# A minibinder for a Sinorhizobium BON domain-containing protein

A phenylalanine projects from a strand of this Sinorhizobium BON domain-containing protein, forming an aromatic patch with a nearby tyrosine and tryptophan. A helical, 90-residue minibinder is modelled against that patch. All structures and binding effects here are computed, not measured.

Target sequence: MSDTSNIFHVFPKKTKKRSEEPDIETAVTQALSSTGALDASYVFVTADGAEVTLAGWVHTRREIATAIDIACSVSGVRAVRNELSLD

Starting binder: SSSLSERELRKLFGEFIKSVISFLLREEGFSPSDASLIAELAKKNLSIFKSKGKSPEELLEYFENEENYDEAVNELAEIVKEEIEEIKSQ

A model of the two together, with the target as the first chain:
């Protein structure tokens, strides 16, 4: 339908796609920065395996809840530890 | 006007803290569990850099210079490292 330049489409490169996925820490950081629902300037993400810690400061308690919800939604995150404070 | 420059300066100082955390975890062997303490101590010491300019715009311009930025990160990281070592030795 869309592209005939690859006549018999080989299988997706699962290994390359997995090896090119950002690690959990980077993925959470990107998700927080791209949301627009909080000021992530002082949100610092660290990961220990599948456990993510959110450190730093946000402006409101609603932003804390939003940050936790976003971090929990990222693939591979098993637990989120909230260490955020209000600025 | 001033709120835009203040937001840009906040982002710059956030970048300093992120850089300090990254440096200490990667290069000095600190644990991810230290990240909140590192951030607190880094934020506490950001005032040492406010003397580099009289306004947010002057500070932003000063730290656009890569050497000034790198020197600031290194200085802040050393201060934070020394303070944590002092805390842990008590």
């Amino acid at each position: 339908m869309s592209d005939t330049s690859n006549i018999f489409h080989v299988f997706p490169k699962k290994t390359k796609k997995r090896s090119e996925e950002p690690d959990i820490e980077t993925a959470v950081t990107q998700a927080l920065s791209s949301t627009g629902a909080l000021d992530a300037s002082y949100v610092f993400v660290t990961a220990d395996g599948a456990e993510v810690t959110l450190a730093g400061w946000v402006h409101t308690r609603r932003e804390i809840a939003t940050a936790i919800d976003i971090a929990c939604s990222v693939s591979g995150v098993r637990a989120v530890r909230n260490e955020l404070s209000l600025d | 006007s001033s709120s835009l420059s203040e937001r840009e300066l906040r982002k710059l100082f956030g970048e300093f803290i992120k850089s300090v955390i990254s440096f200490l975890l990667r290069e000095e062997g600190f644990s991810p569990s230290d990240a909140s303490l590192i951030a607190e101590l880094a934020k506490k010491n950001l005032s040492i850099f406010k003397s580099k300019g009289k306004s947010p715009e002057e500070l932003l311009e000063y730290f656009e210079n890569e050497e000034n930025y790198d020197e600031a990160v290194n200085e802040l990281a050393e201060i934070v490292k020394e303070e944590i070592e002092e805390i842990k030795s008590q």

On the binder's helix 1, Ile17, Lys18 and Ile21 meet target Phe44, while Arg10 forms salt bridges with target Asp39 and Asp87. Helix 2 reaches target Phe44, Thr46, Trp57 and Glu83. Each candidate is made from and compared with the reference, the best design so far.

## Helix 1 at the aromatic patch

After K18L, how well does this binder bind?

Result: Far less well, the prediction says. Lys18 lies against target Phe44, whereas the leucine variant has no reliable placement. Lysine's long, flexible chain may fit the ring in a way that a shorter, branched one cannot.

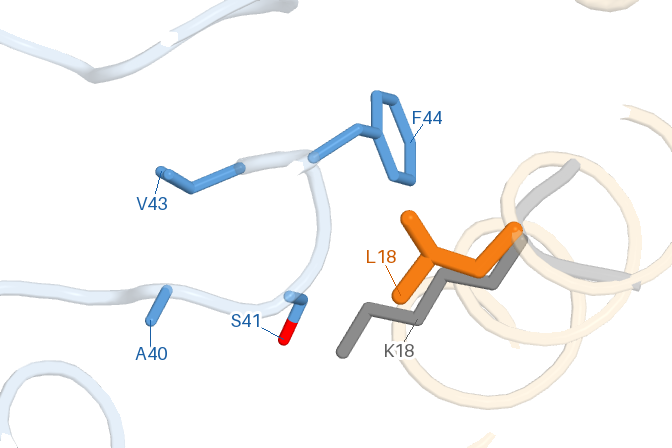
K18L is overlaid on the earlier pose, with the old side chain gray, the new one orange, and target Ala40, Ser41, Val43 and Phe44 blue. Here and below, any dashes link polar atoms that lie close in one sampled model; the text follows the consensus of the predictions, so the two can differ.

Does binding get worse or better with I17L?

Result: Much worse, as modelled. Both side chains touch target Tyr42 and Phe44, but binder Arg10 loses its salt bridge to target Asp87, and binder Ala35 leaves target Thr46. Moving one methyl branch may alter how both helices sit.

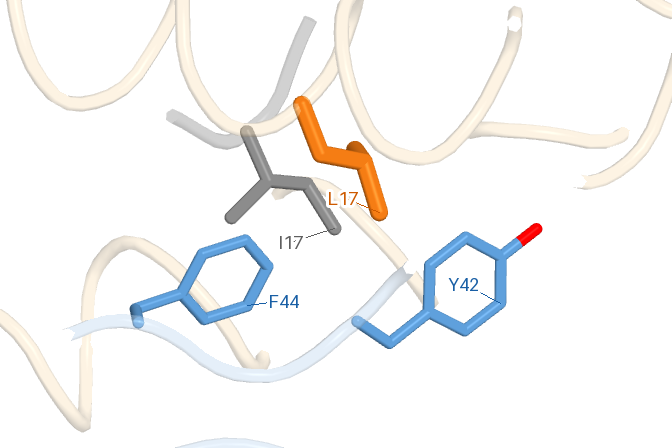
I17L is shown beside target Tyr42 and Phe44.

## Helix 2 across the strands

Is binding better after L25M/S36D/A39L, or not?

Result: It is predicted to be far worse. Originally Leu25 grazes target Thr46, Ser36 hydrogen-bonds to target Glu83, and Ala39 nestles against target Phe44 and Trp57. The candidate finds no dependable pose. Charge repulsion at 36 or crowding at 39 could be responsible.

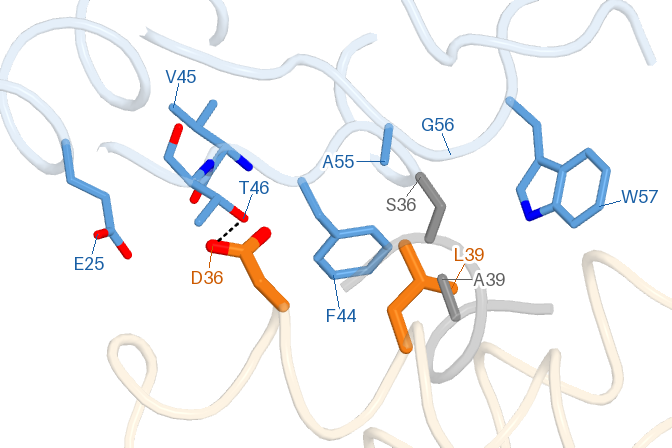
A39L and S36D appear with target residues including Phe44, Thr46, Ala55 and Trp57.

Would A39E/E40D/K43F bind any differently from the reference?

Result: Yes, far more weakly by prediction, and in a different pose. Glu39 loses alanine's aromatic contacts, and Asp40 pairs with target Arg81 where Glu40 skimmed target Trp57. Lys43 lay against target Tyr42 and Trp57 and bridged to Asp87; Phe43 meets target Thr46 and Ala55 instead. The new contacts apparently do not compensate.

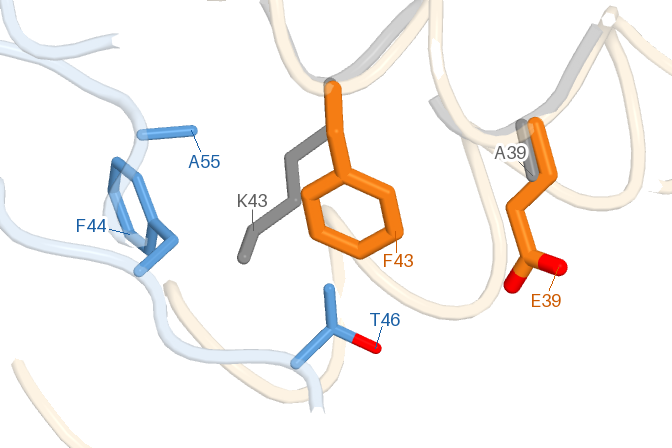
K43F and A39E are shown with target Phe44, Thr46 and Ala55, the old binder overlaid on the new pose.

Is the A35L variant a stronger binder?

Result: Yes, it is predicted to be stronger and becomes the reference. Ala35 touches only target Thr46; with a shift in pose, leucine also reaches target Phe44, Thr53 and Ala55. It probably covers strand surface that alanine leaves open.

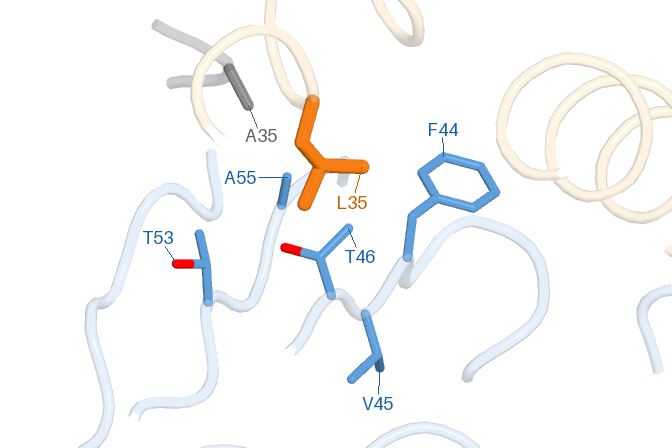
A35L is shown among target Phe44, Val45, Thr46, Thr53 and Ala55.

## Along helix 1

Does R10I/I17L/K18V raise binding?

Result: No, it sharply lowers predicted binding. No convincing pose remains to preserve the binder's contacts with target Tyr42 and Phe44. Isoleucine cannot make Arg10's salt bridges, and I17L already fared badly alone, so several causes are plausible.

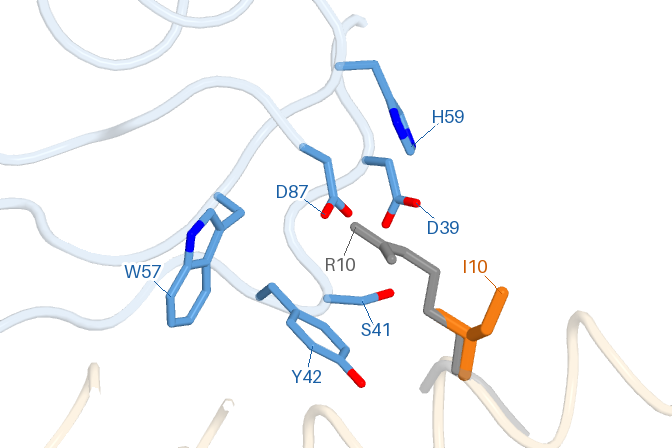
R10I is overlaid on the earlier pose near target Asp39, Tyr42, His59 and Asp87.

After F13M, how well does the binder bind?

Result: About as well as before, in the model. Either side chain only brushes target Tyr42. Binder Leu35 gains contact with target Val45 without evident benefit, and Phe13 stays.

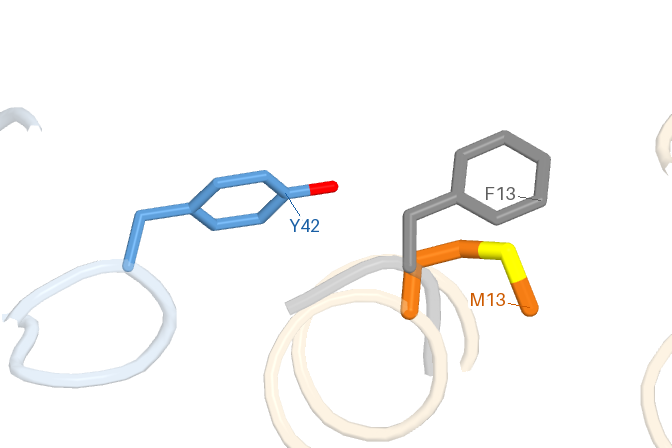
F13M appears beside target Tyr42.

Does binding get worse or better with K18F/S19E/K54D?

Result: Better, by prediction, and all three mutations join the reference. Phe18 keeps lysine's contact with target Phe44. Glu19 lightly touches target Pro12 and Lys13, where serine had no steady partner, and loop position 54 stays out of contact. Binder Glu40 now rests on target Trp57. Ring-against-ring packing is an attractive explanation, but no candidate isolates it.

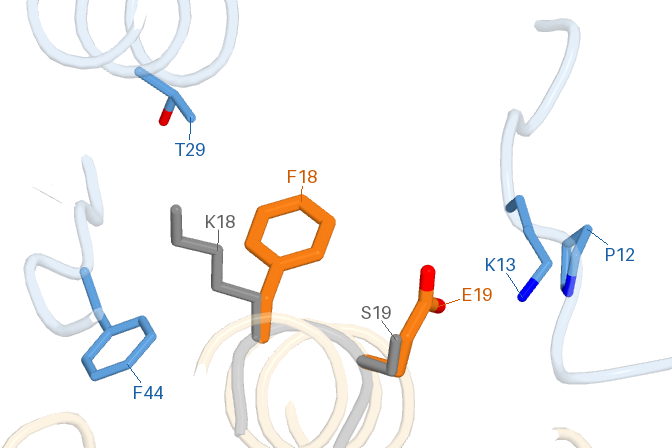
K18F and S19E are shown with target Pro12, Lys13, Thr29 and Phe44, the old binder overlaid on the new pose.

Is binding better after F23R, or not?

Result: Not better; predicted binding is essentially unchanged. Arginine gives up Phe23's contact with target Val10, which suggests that this contact contributes little. Phe23 stays.

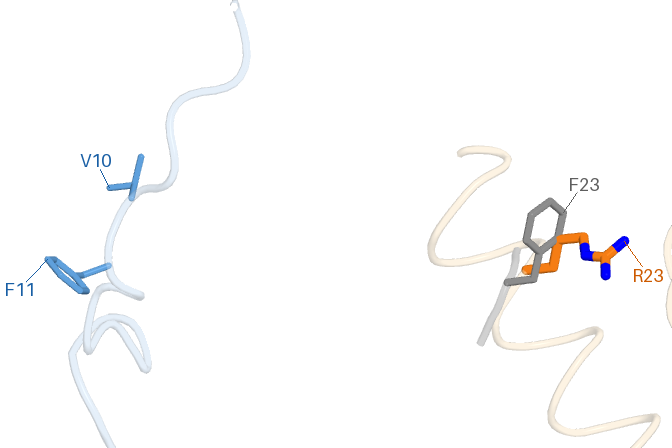
F23R is shown near target Val10 and Phe11.

## Around target Phe44

Would A39F change how the binder holds the target?

Result: Yes, the expected hold is far weaker. Ala39 fits against target Phe44 and Trp57, but the phenylalanine variant has no trustworthy pose. Together with the candidates carrying leucine or glutamate here, this suggests room for only a small side chain.

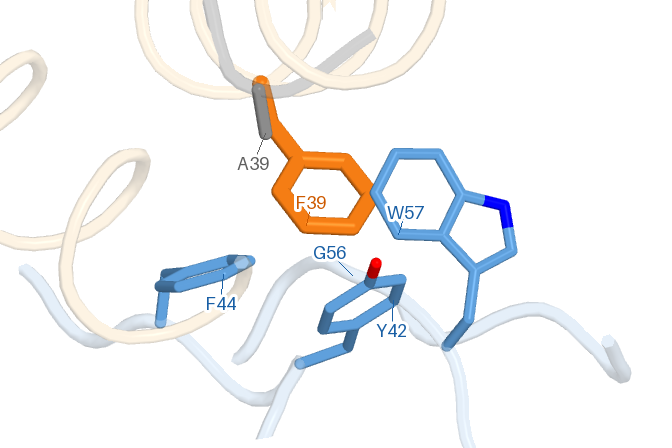
A39F is overlaid on the earlier pose beside target Tyr42, Phe44, Gly56 and Trp57.

Is G14T/F18R/L25I a stronger binder?

Result: No, it is modelled as much weaker. Thr14 turns glycine's faint contacts into packing against target Tyr42 and Phe44 and a hydrogen bond to the target's Ser41 backbone. Arg18 still touches target Phe44 and bonds to the backbone of target Ala40 and Val43. Position 25 still grazes target Thr46, and binder Asn74 gains target Val10. However, binder Arg10 loses target Asp87, and binder Phe13 loses target Tyr42. These losses may outweigh the added hydrogen bonds.

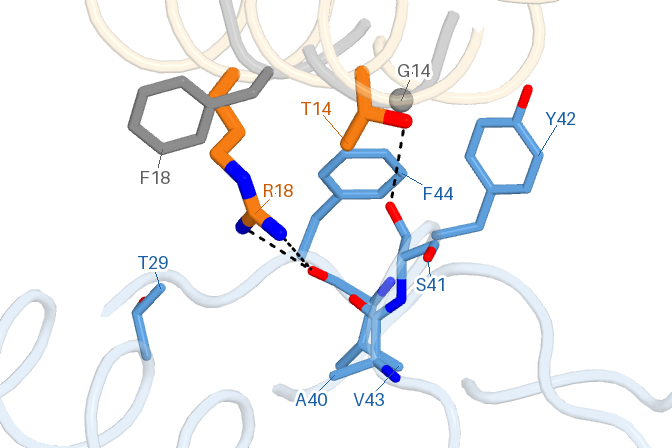
F18R and G14T appear with target Ala40, Ser41, Tyr42, Val43 and Phe44.

Does K11M/L35F/N74S raise binding?

Result: No, computed binding falls steeply. Position 11 still skims target Ser41, and Phe35 meets the same strand residues as leucine. Ser74 drops asparagine's contact with target Phe8, while binder Ala39 loses target Phe44. The larger ring may lift helix 2, though its effect is not isolated.

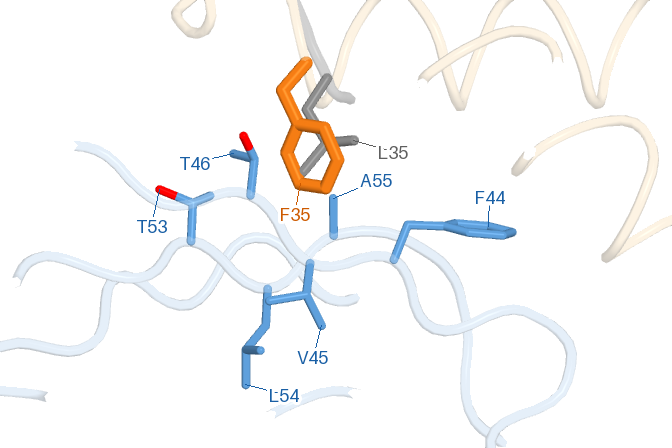
L35F is shown among target Phe44, Val45, Thr46, Thr53 and Ala55.

## Helices 4 and 2

After Y69E, how well does the binder bind?

Result: Predicted binding is about the same. Tyr69, on helix 4, leans on target Lys13. Glutamate makes no lasting contact despite its complementary charge, so this interaction seems dispensable. Tyr69 stays.

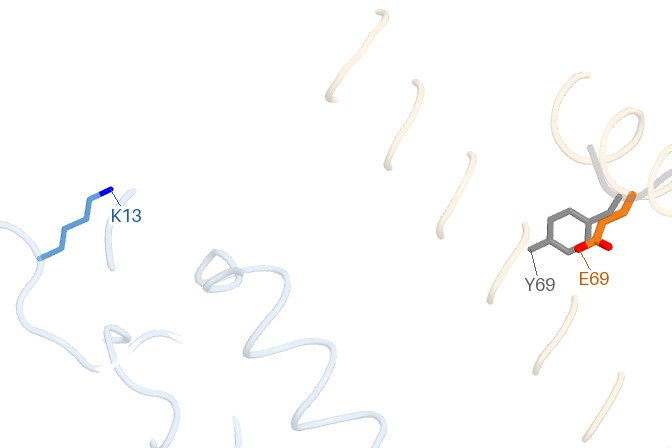
Y69E appears near target Lys13.

Does binding get worse or better with K43L?

Result: Far worse, according to the prediction. The binder adopts another pose, with Leu43 against target Ala55. Lysine probably does two jobs on helix 2: its hydrocarbon stem lies along target Tyr42 and Trp57, and its charged tip pairs with target Asp87. Neither leucine nor the earlier phenylalanine supplies that charge.

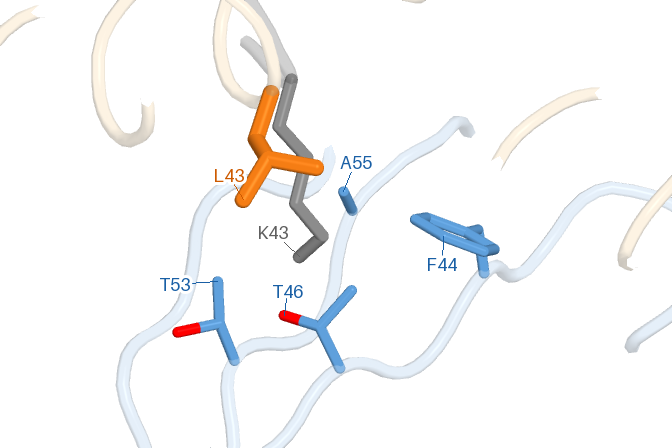
K43L is shown with target Phe44, Thr46, Thr53 and Ala55, the old binder overlaid on the new pose.

Is binding better after E78L, or not?

Result: Not better; modelled binding stays level. Glu78, on helix 4, has no steady partner, whereas leucine reaches target Ile7. This extra hydrophobic contact appears to add little and is not carried forward.

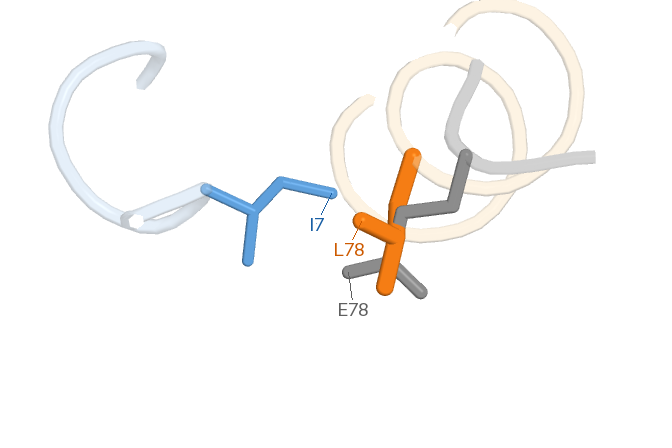
E78L is shown beside target Ile7.

Would V73I bind any differently from the reference?

Result: No, essentially no difference is predicted. Neither side chain at this helix 4 position consistently touches the target, and Val73 stays.

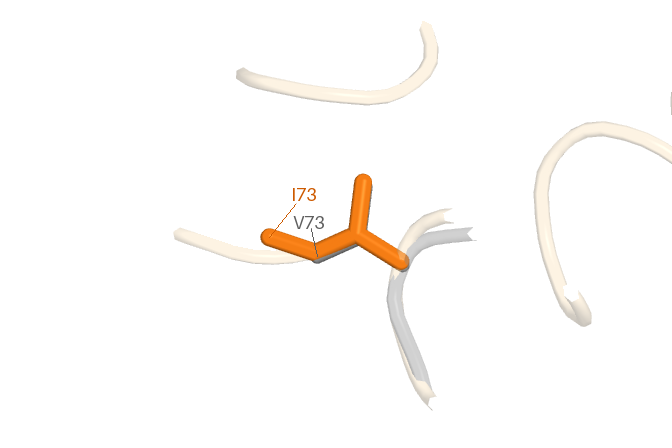
V73I is shown with the old binder overlaid on the new pose and no target residue near enough to draw.

## Binder Ser36 and the surrounding contacts

Is S36Y/Y69A/E71R a stronger binder?

Result: No, it is expected to be far weaker. In the reference, Ser36 bonds to target Glu83, Tyr69 touches target Lys13, and Glu71 has no steady partner; the candidate cannot be placed with confidence. Since position 69 tolerated glutamate, bulk at 36 is a plausible but unproven cause.

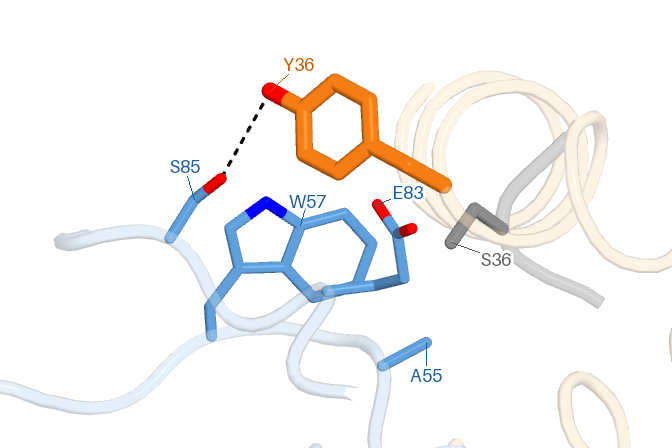
S36Y appears with target Ala55, Trp57, Glu83 and Ser85.

Does E19S/F23I/S36A raise binding?

Result: No, it lowers predicted binding. Ser19 loses the light touch on target Pro12 and Lys13, Ile23 loses target Val10, and Ala36 merely grazes target Ala55 and Glu83. The pose shifts, and binder Leu35 leaves target Thr53. Because F23R shed the same Val10 contact harmlessly, serine's missing hydrogen bond is a likelier explanation.

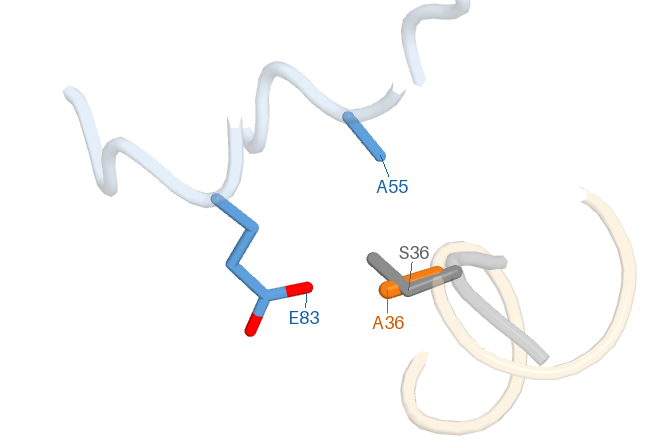
S36A is shown near target Ala55 and Glu83.

After R10Y/S36I/N74M, how well does the binder bind?

Result: Far less well, as computed. Tyr10 keeps contact with target Ser41, Tyr42 and His59 and adds a backbone hydrogen bond to Tyr42, but arginine's salt bridges vanish. Ile36 touches target Glu83 without a hydrogen bond, and Met74 loses target Phe8. In the shifted pose, binder Phe13 and Leu35 lose target Tyr42 and Thr53, respectively. Depriving the target's acidic groups of partners probably contributes.

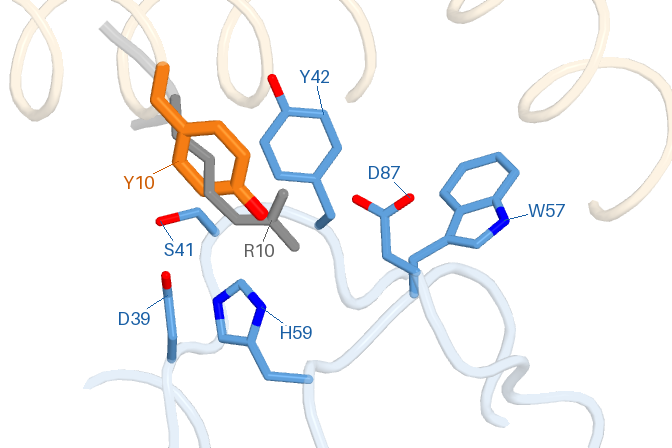
R10Y appears with target Asp39, Ser41, Tyr42, Trp57, His59 and Asp87.

## What the target surface wants

The best design carries K18F/S19E/A35L/K54D and is predicted to bind far better than the start, with a confidently modelled interface.

Final binder: SSSLSERELRKLFGEFIFEVISFLLREEGFSPSDLSLIAELAKKNLSIFKSKGDSPEELLEYFENEENYDEAVNELAEIVKEEIEEIKSQ

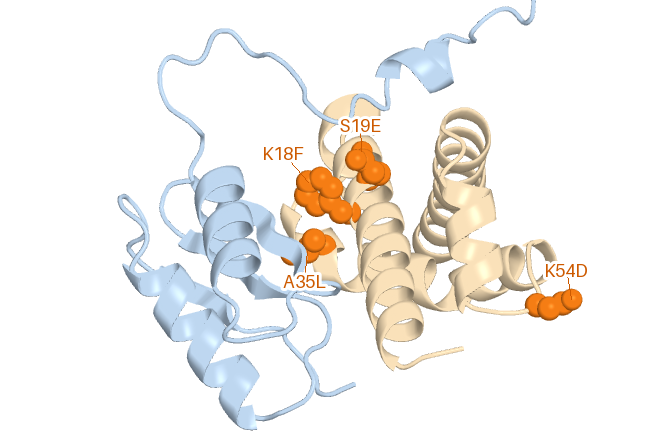
The final complex shows the target in pale blue and the binder in pale orange, with side chains changed from the start as orange spheres.

The predictions favor closely fitted hydrophobic side chains around target Phe44: binder Ile17, Phe18 and Ile21 on helix 1, with Leu35 and a small Ala39 on helix 2. Leu35 is the only mutation to improve predicted binding alone; Phe18 shares its credit with Glu19 and Asp54.

Around that core, they favor polar partners for the target's acids: binder Arg10 for target Asp39 and Asp87, binder Lys43 for target Asp87, and binder Ser36 for target Glu83. Of these, only Lys43 is tested in isolation. Single mutations at binder positions 13, 23, 69, 73 and 78 make little predicted difference.

The predictions argue against leucine at binder positions 17, 18 or 43 and bulk at 39. Less directly, they disfavor a large ring at 35, loss of charge at 10, and replacement of the small hydrogen-bond donor at 36.